Editing a minibinder against a bacterial DUF1214 protein

The target is a bacterial DUF1214 domain-containing protein, or possibly one domain of it.

Target sequence: MKLGTTISAALVGTALGLFATWLTVVRVAVPVGVENGPWRTDVGAGNPRSNPYTRARVALHGFLALNARETVYYTATHDSEGHPLEGRCVYEISGHDPDARWWSITAYGPDEFLIPNPANRYSVSKTTVAREPDGAFLVHVGGVNDGANWIPLGPGRFSLSLRLYNPGPRVVFDPAHVVLPTLKKVSCP

Starting binder: KIIKIFTIIILEKKIKKLQEKMQEVQRKIRENDDDPEKLQKKMEKLEQKLKKLIKKLIIFIFIK

Modelled complex:
């Protein structure tokens, strides 16, 4: 057996293994945290045995569960049908007030920062949404709009953060089953 | 090695200060102590600053 061939095969195998691990951590998300339709929250995901991707993602969102009784964050990266959110498309967020005293929905770009736009619009909230007589709301995400219920987008992928301020106890203890807005893709030009 | 540890301590102190500011905004939202839309804009800005610091911290921890 030639030593050079064995060493070369081992180096290639090690490099491929490290690359695959890196891709899994960085690119291919292992589903962690609690899912609720298209929304996901890390409430209760503070387990020390969580994979490094989960810990990094929780840290990137600002340790936003410092006190889940103060604020719970839900993040959507996919629509209600499981497709990635794409800024070239138009979406609708609809529903009634979630179980919280106050709430907001903010769009973030692929770098996880606010999406610059000429209107300086980044979010909608319980205070700003126009409502149907029954209290329901419908928010347009993306496209061209000038109404109160609109969040403009840029090109590329985006995510949505739903902030629930002073959430009810069911949000904290059973986040998978509380009623949250639906997120539907309407069109992609 | 020593520079890395010192940088981590500085970043953690900055992160703690930002978290304290965010907690104050949460208190004001809870108590209706200011316009909630103004407070949300402030929260968004603080979260962006925090995201920057956490990304720096992660890089120092994992890149070494």
């Amino acid at each position: 057996m030639k030593l050079g061939t064995t060493i070369s095969a081992a180096l290639v195998g090690t490099a491929l293994g490290l690359f695959a691990t890196w891709l899994t951590v960085v690119r291919v998300a292992v589903p962690v945290g609690v899912e609720n339709g298209p929304w996901r929250t890390d409430v209760g995901a503070g387990n020390p045995r969580s994979n490094p991707y989960t810990r990094a993602r929780v840290a990137l969102h600002g340790f936003l569960a410092l006190n889940a009784r103060e604020t719970v964050y839900y993040t959507a990266t996919h629509d209600s049908e499981g497709h990635p959110l794409e800024g070239r498309c138009v979406y609708e967020i609809s529903g009634h007030d979630p179980d919280a005293r106050w709430w907001s929905i903010t769009a973030y770009g692929p770098d996880e920062f606010l999406i610059p736009n000429p209107a300086n619009r980044y979010s909608v909230s319980k205070t700003t949404v126009a409502r149907e007589p029954d209290g329901a709301f419908l928010v347009h995400v993306g496209g061209v709009n000038d109404g109160a219920n609109w969040i403009p987008l840029g090109p590329g992928r985006f995510s949505l953060s739903l902030r629930l301020y002073n959430p009810g106890p069911r949000v904290v203890f059973d986040p998978a089953h509380v009623v949250l807005p639906t997120l539907k893709k309407v069109s992609c030009p | 090695k020593i520079i890395k540890i010192f940088t981590i301590i500085i970043l953690e102190k900055k992160i703690k200060k930002l978290q304290e500011k965010m907690q104050e905004v949460q208190r004001k939202i809870r108590e209706n102590d200011d316009d909630p839309e103004k407070l949300q804009k402030k929260m968004e800005k603080l979260e962006q600053k925090l995201k920057k610091l956490i990304k720096k911290l992660i890089i120092f921890i994992f890149i070494k």

All structures and changes in binding described here are computed predictions, and none has been measured.

1. What happens with lysine in place of the binder's Glu31 and isoleucine in place of its Glu37? The design ranks worse and cannot be placed reliably on the target, so the starting design remains the incumbent. Glu31, in helix 1, had no stable contact. Glu37, in helix 2, lay against the target's Trp102, Thr127 and Thr128 and hydrogen-bonded to Ser125. Isoleucine's side chain cannot make that bond, a plausible cost.

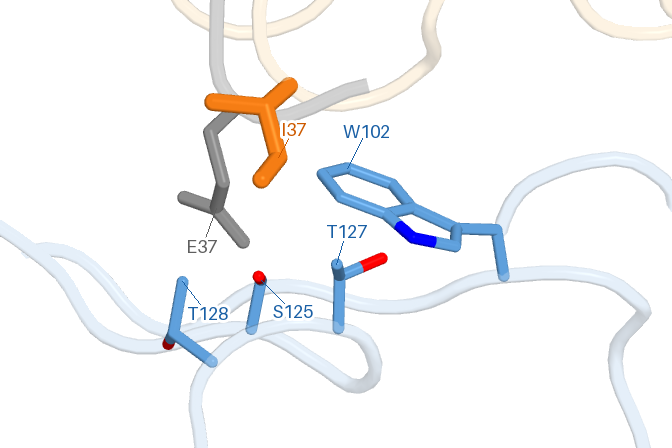
Isoleucine in place of Glu37 near target Trp102, Ser125, Thr127 and Thr128, with the old side chain gray, the new one orange and target residues blue. Throughout, dashed lines are the polar contacts of just the one model drawn; only those that persist from model to model count as bonds in the text.

2. How does helix 1 take leucine in place of Gln19 and lysine in place of Ile29? The variant is a poorer predicted binder, with an uncertain pose. Gln19 only grazed the target's Phe63, while Ile29 rested on its Tyr165 and bonded through the backbone to Arg101. Lysine may be an awkward substitute, bringing positive charge near that arginine.

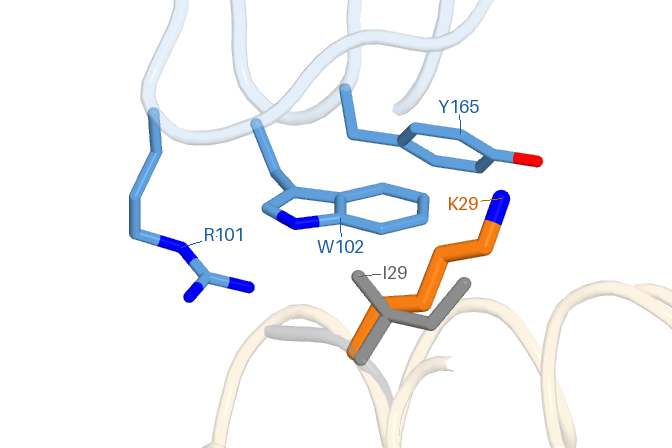
Lysine in place of Ile29, overlaid on the earlier pose, near target Arg101, Trp102 and Tyr165.

3. Suppose helix 2 has asparagine in place of both Glu37 and Glu47, and tyrosine in place of Lys51? The design ranks far worse, and no dependable pose emerges. Besides Glu37's bond to the target's Ser125, the edits put at risk Glu47's salt bridge with Arg163, its hydrogen bonds to Tyr73 and Tyr108, and Lys51's bond to the backbone of Glu112. Three charged contacts change together, so the blame cannot be divided.

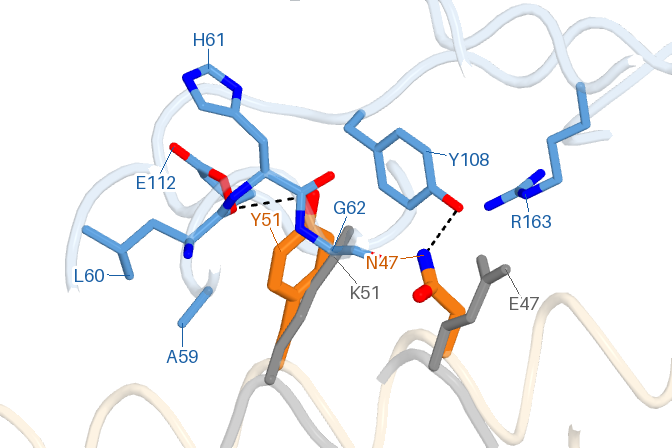
Tyrosine in place of Lys51 and asparagine in place of Glu47, with target residues including Tyr108, Glu112 and Arg163.

4. What about glutamate in place of Gln23 in helix 1 and tyrosine in place of Leu50 in helix 2? Predicted binding is about the same, and the incumbent stays. The old residues merely brushed the target's Leu66 and Gly62, respectively, and neither new one holds a contact. These positions seem peripheral.

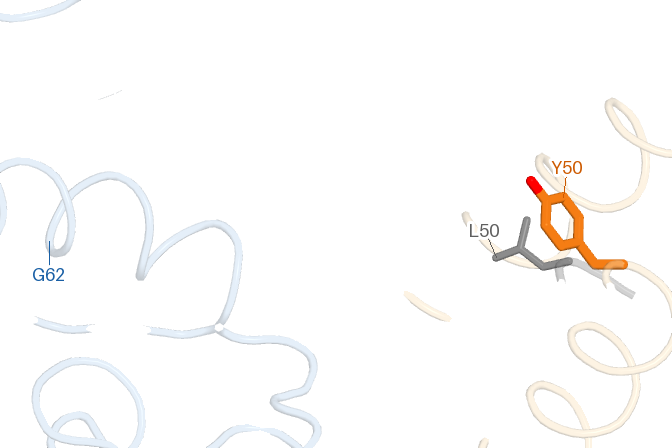
Tyrosine in place of Leu50, with target Gly62.

5. How does helix 2 fare with leucine in place of Gln48 and arginine in place of Lys55? It is predicted to bind more weakly, and its placement is doubtful. Gln48 lay against the target's Phe113 and Leu114, and Lys55 bonded to the backbone of Asp111. Leucine looks suited to such nonpolar neighbours and arginine keeps the charge, so the old contacts offer no clear explanation.

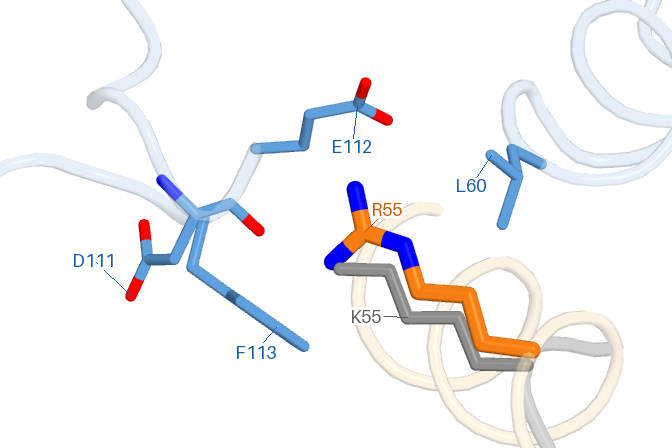
Arginine in place of Lys55, overlaid on the earlier pose, near target Leu60, Asp111, Glu112 and Phe113.

6. What follows from serine in place of Gln23 and glutamate in place of Arg30 in helix 1, with aspartate in place of Glu47 in helix 2? The edits are predicted to diminish binding, and leave the pose unresolved. Gln23 was marginal, but Arg30 formed a salt bridge with the target's Glu70, which glutamate would be expected to repel. Aspartate keeps Glu47's charge yet is one carbon shorter, and may not reach the target's Arg163 and tyrosines.

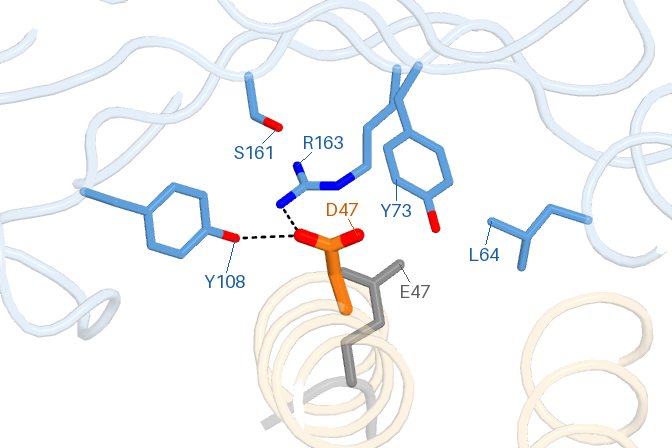
Aspartate in place of Glu47, with target residues including Tyr73, Tyr108 and Arg163.

7. What do leucine in place of Pro36 and methionine in place of Gln48 do for helix 2? The design ranks about level and is not kept. Leucine meets the target's Trp102 as proline did, and methionine inherits the contacts with Phe113 and Leu114. The binder's loop gains bonds to the target's Arg101, while Glu47 loses its bond to target Tyr108, so gains and losses may cancel.

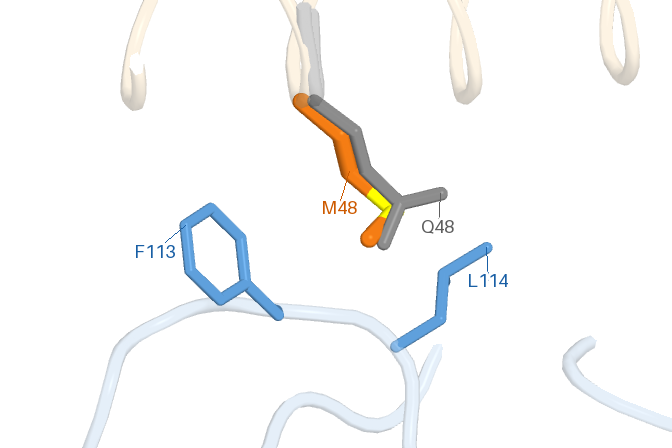
Methionine in place of Gln48 beside target Phe113 and Leu114, with the old binder overlaid on the new pose.

8. And lysine in place of Pro36, with glutamine in place of Lys51? The variant is a far poorer predicted binder, with no trustworthy pose. In helix 2, a charge replaces the nonpolar ring that met the target's Trp102, and a shorter, neutral side chain replaces the lysine that reached the backbone of its Glu112. Either could hurt, though step 3 also removed Lys51.

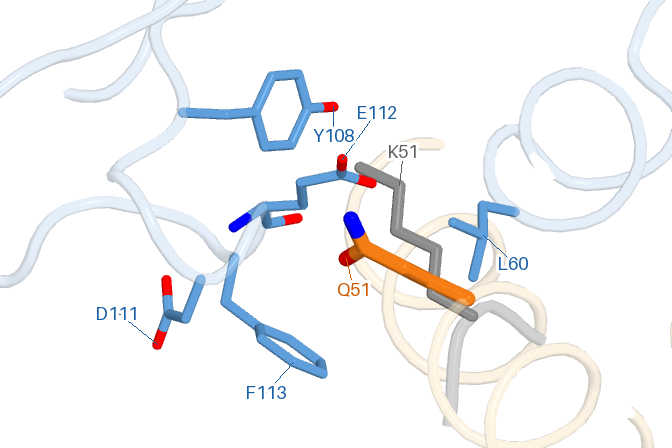
Glutamine in place of Lys51, overlaid on the earlier pose, with target residues including Asp111, Glu112 and Phe113.

9. What comes of histidine in place of Gln40 and aspartate in place of Gln48, both in helix 2? The modelled interface improves, and this design becomes the incumbent. In a shifted pose, His40 keeps glutamine's contacts with the target's Trp102 and Ser104, reaches Arg163 and Tyr165, and adds a hydrogen bond to Ser123. A ring that also hydrogen-bonds seems apt for this aromatic and polar patch. Asp48 stays against the target's Phe113 and Leu114 and gains a bond to the latter's backbone, so both edits may contribute.

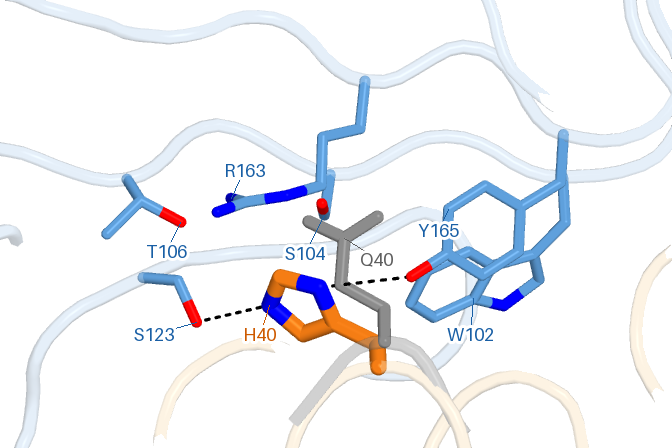
Histidine in place of Gln40 among target Trp102, Ser104, Ser123, Arg163 and Tyr165, with the old binder overlaid on the new pose.

10. How about leucine in place of Glu44 and methionine in place of Lys52, on the same helix? The design is predicted to bind more tightly and takes over as the incumbent. Leu44 gives up glutamate's hydrogen bonds to the target's Thr106 and Ser123 but still nestles against Thr106 and Leu114. Met52 meets the target's Phe113, as lysine did. Covering these largely nonpolar surfaces without burying charge may be worth more than the lost bonds.

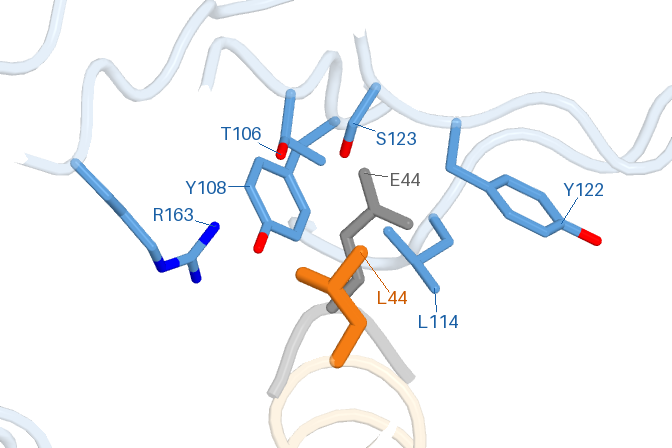
Leucine in place of Glu44, with target residues including Thr106, Leu114 and Ser123.

11. What if phenylalanine stands in place of both Ile29 and Lys51, and tryptophan in place of Leu44? The modelled interface deteriorates sharply. The pose moves, and Phe29 in helix 1 trades the target's Glu70 and Asn166 for Arg101 and Trp102. In helix 2, Trp44 adds contacts with the target's Tyr122 and Ser123, while Phe51 touches Glu112 but cannot bond to its backbone. The lost bond or the added bulk may outweigh the extra surface covered.

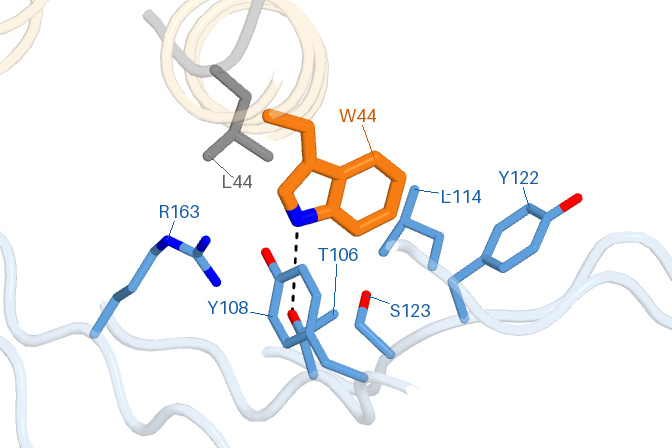
Tryptophan in place of Leu44, with target residues including Thr106, Leu114, Tyr122 and Ser123.

12. How does helix 1 respond to threonine in place of Ile8, arginine in place of Gln26 and phenylalanine in place of Ile29? The design ranks worse. Position 8 has no lasting contact either way, and Arg26 meets the target's Phe63 where glutamine met Leu64. As the pose shifts, Phe29 again settles against the target's Trp102 and Tyr165, while the binder's Pro36 and His40 both lose Tyr165. The larger ring may be crowding them out.

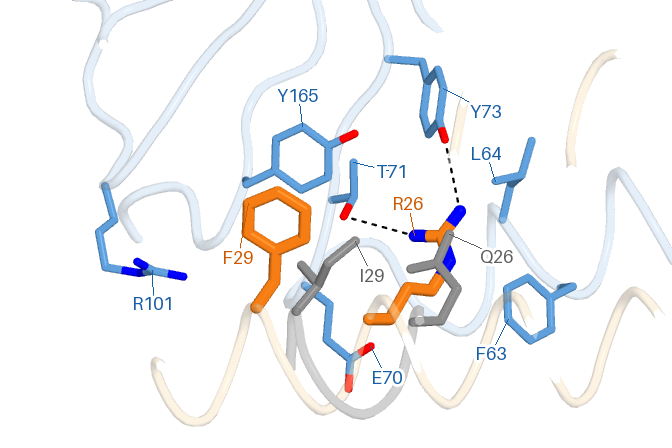
Phenylalanine in place of Ile29 and arginine in place of Gln26, with target residues including Phe63, Leu64, Arg101 and Tyr165.

13. What is the effect of glutamine in place of Arg30 in helix 1 and lysine in place of Glu37 in helix 2? The pair is predicted to diminish binding. Gln30 bonds to the target's Thr71 and Asn166 but forfeits the salt bridge with Glu70. Lys37 lies along the target's Thr127 and Thr128, losing Trp102 and the bond to Ser125. As in steps 1 and 3, removing the acid at 37 may be part of the cost.

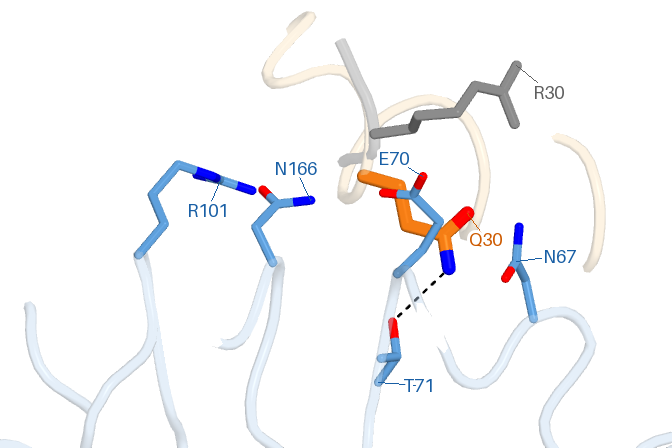
Glutamine in place of Arg30, with target residues including Glu70, Thr71 and Asn166.

14. Where do tyrosine in place of Pro36 and valine in place of Asp48 leave helix 2? Predicted binding is essentially unchanged, so the incumbent stands. Tyr36 keeps the target's Trp102 and Tyr165, adds Arg101 and bonds to Asn166, while Val48 keeps Phe113 but loses Leu114. The pose shifts, and the binder's Ile29 and Arg30 shed contacts, perhaps offsetting tyrosine's gains.

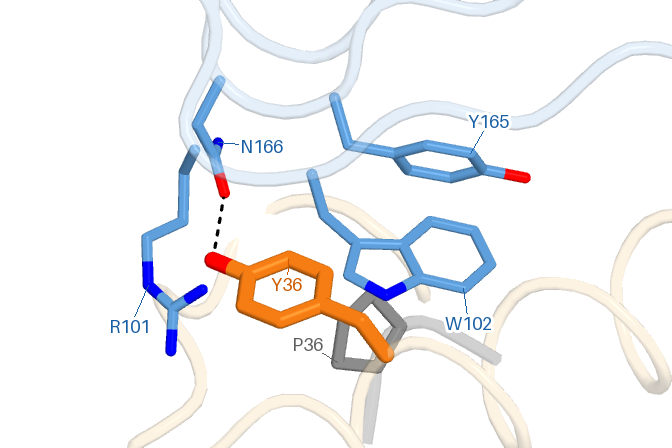
Tyrosine in place of Pro36, with target Arg101, Trp102, Tyr165 and Asn166.

15. Now what of leucine in place of both Arg30 and Pro36, with aspartate in place of Glu37? The result is a better predicted binder and the new incumbent. With the pose shifted, Leu30 in helix 1 loses the salt bridge but lies against the target's Glu70 and Tyr165 and bonds through the backbone to Arg101. In helix 2, Leu36 covers the target's Trp102, and Asp37 leaves that ring and bonds to both Ser125 and Thr127. Pairing leucines with aromatics and an acid with hydroxyls plausibly helps, though no edit can be credited alone.

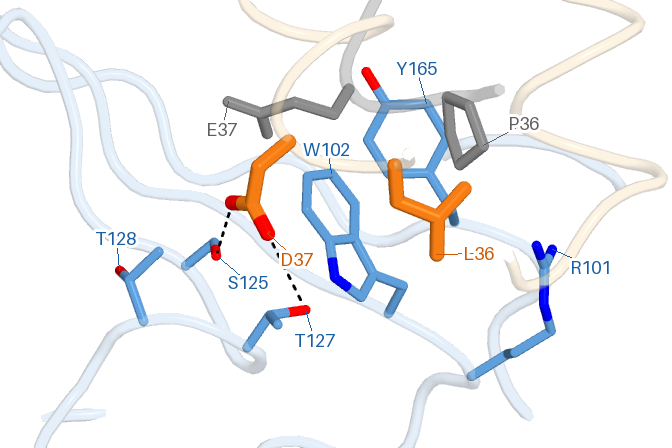
Aspartate in place of Glu37 and leucine in place of Pro36, with target residues including Trp102, Ser125, Thr127 and Tyr165.

16. What happens in helix 2 with aspartate in place of His40 and lysine in place of Phe62? The design is predicted to bind more weakly. Phe62 only skimmed the target's Ala15, and lysine finds no steady partner. Asp40 still touches the target's Trp102 and hydrogen-bonds to Ser104 and Tyr165, but lacks histidine's snug fit against those last two. Hydrogen bonding alone may not replace the ring.

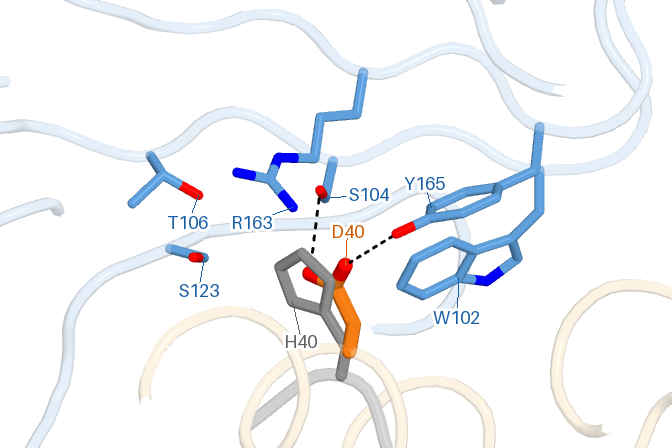
Aspartate in place of His40, with target residues including Trp102, Ser104 and Tyr165.

17. How does helix 1 do with glutamate in place of Gln19 and glutamine in place of Leu30? The variant ranks worse, and the incumbent stays. Position 19 touches the target's Phe63 either way, though it now carries a charge. Gln30 keeps the target's Glu70 and bonds to Asn166, but loses Tyr165 and the backbone bond to Arg101, suggesting that leucine suits this spot better.

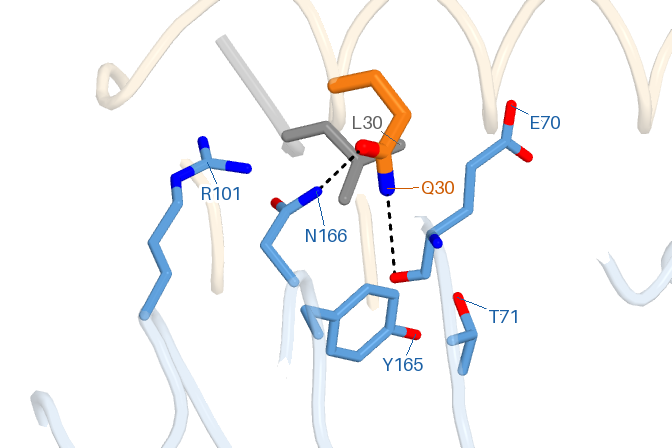
Glutamine in place of Leu30, with target residues including Glu70, Arg101, Tyr165 and Asn166.

The best design is the one from step 15, which also carries the edits of steps 9 and 10. It ranks far better than the start, and its interface is predicted with confidence.

Final binder: KIIKIFTIIILEKKIKKLQEKMQEVQRKILENDDDLDKLHKKMLKLEDKLKMLIKKLIIFIFIK

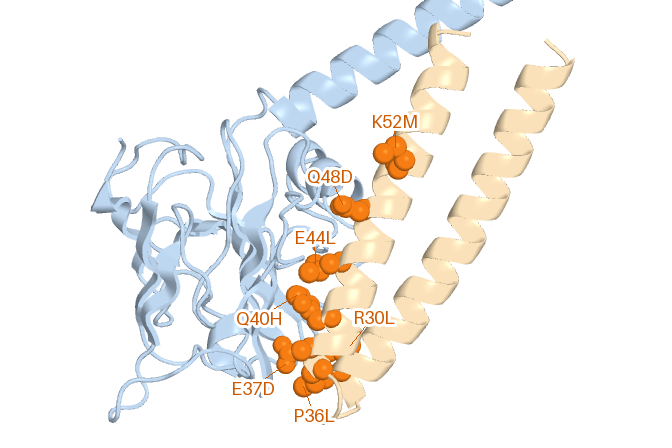
The whole final complex, with the target pale blue, the binder pale orange and side chains that differ from the start as orange spheres.

So what does this target want from a binder? Since edits always came in groups, each preference is an inference. The predictions favor moderately sized nonpolar side chains on the target's aromatic and nonpolar patches: binder Ile29 and Leu30 at Tyr165, Leu36 at Trp102, Leu44 at Thr106 and Leu114, and Met52 at Phe113. They favor histidine at binder position 40, where it can both lie against the target's aromatic rings and bond to its Ser104.

Around these, the predictions favor well-placed charged groups on helix 2: Asp37 for the target's Ser125 and Thr127, the longer Glu47 for its Arg163 and Tyr108, and Lys51 for the backbone of its Glu112. Binder Asp48 bonds to the backbone of target Leu114, although that position seems more tolerant. The predictions count against replacing the binder's Lys51, an edit common to every large setback, and against removing the acid at 37, shortening Glu47, putting glutamine or glutamate at 30, or placing bulky aromatics at 29 and 44.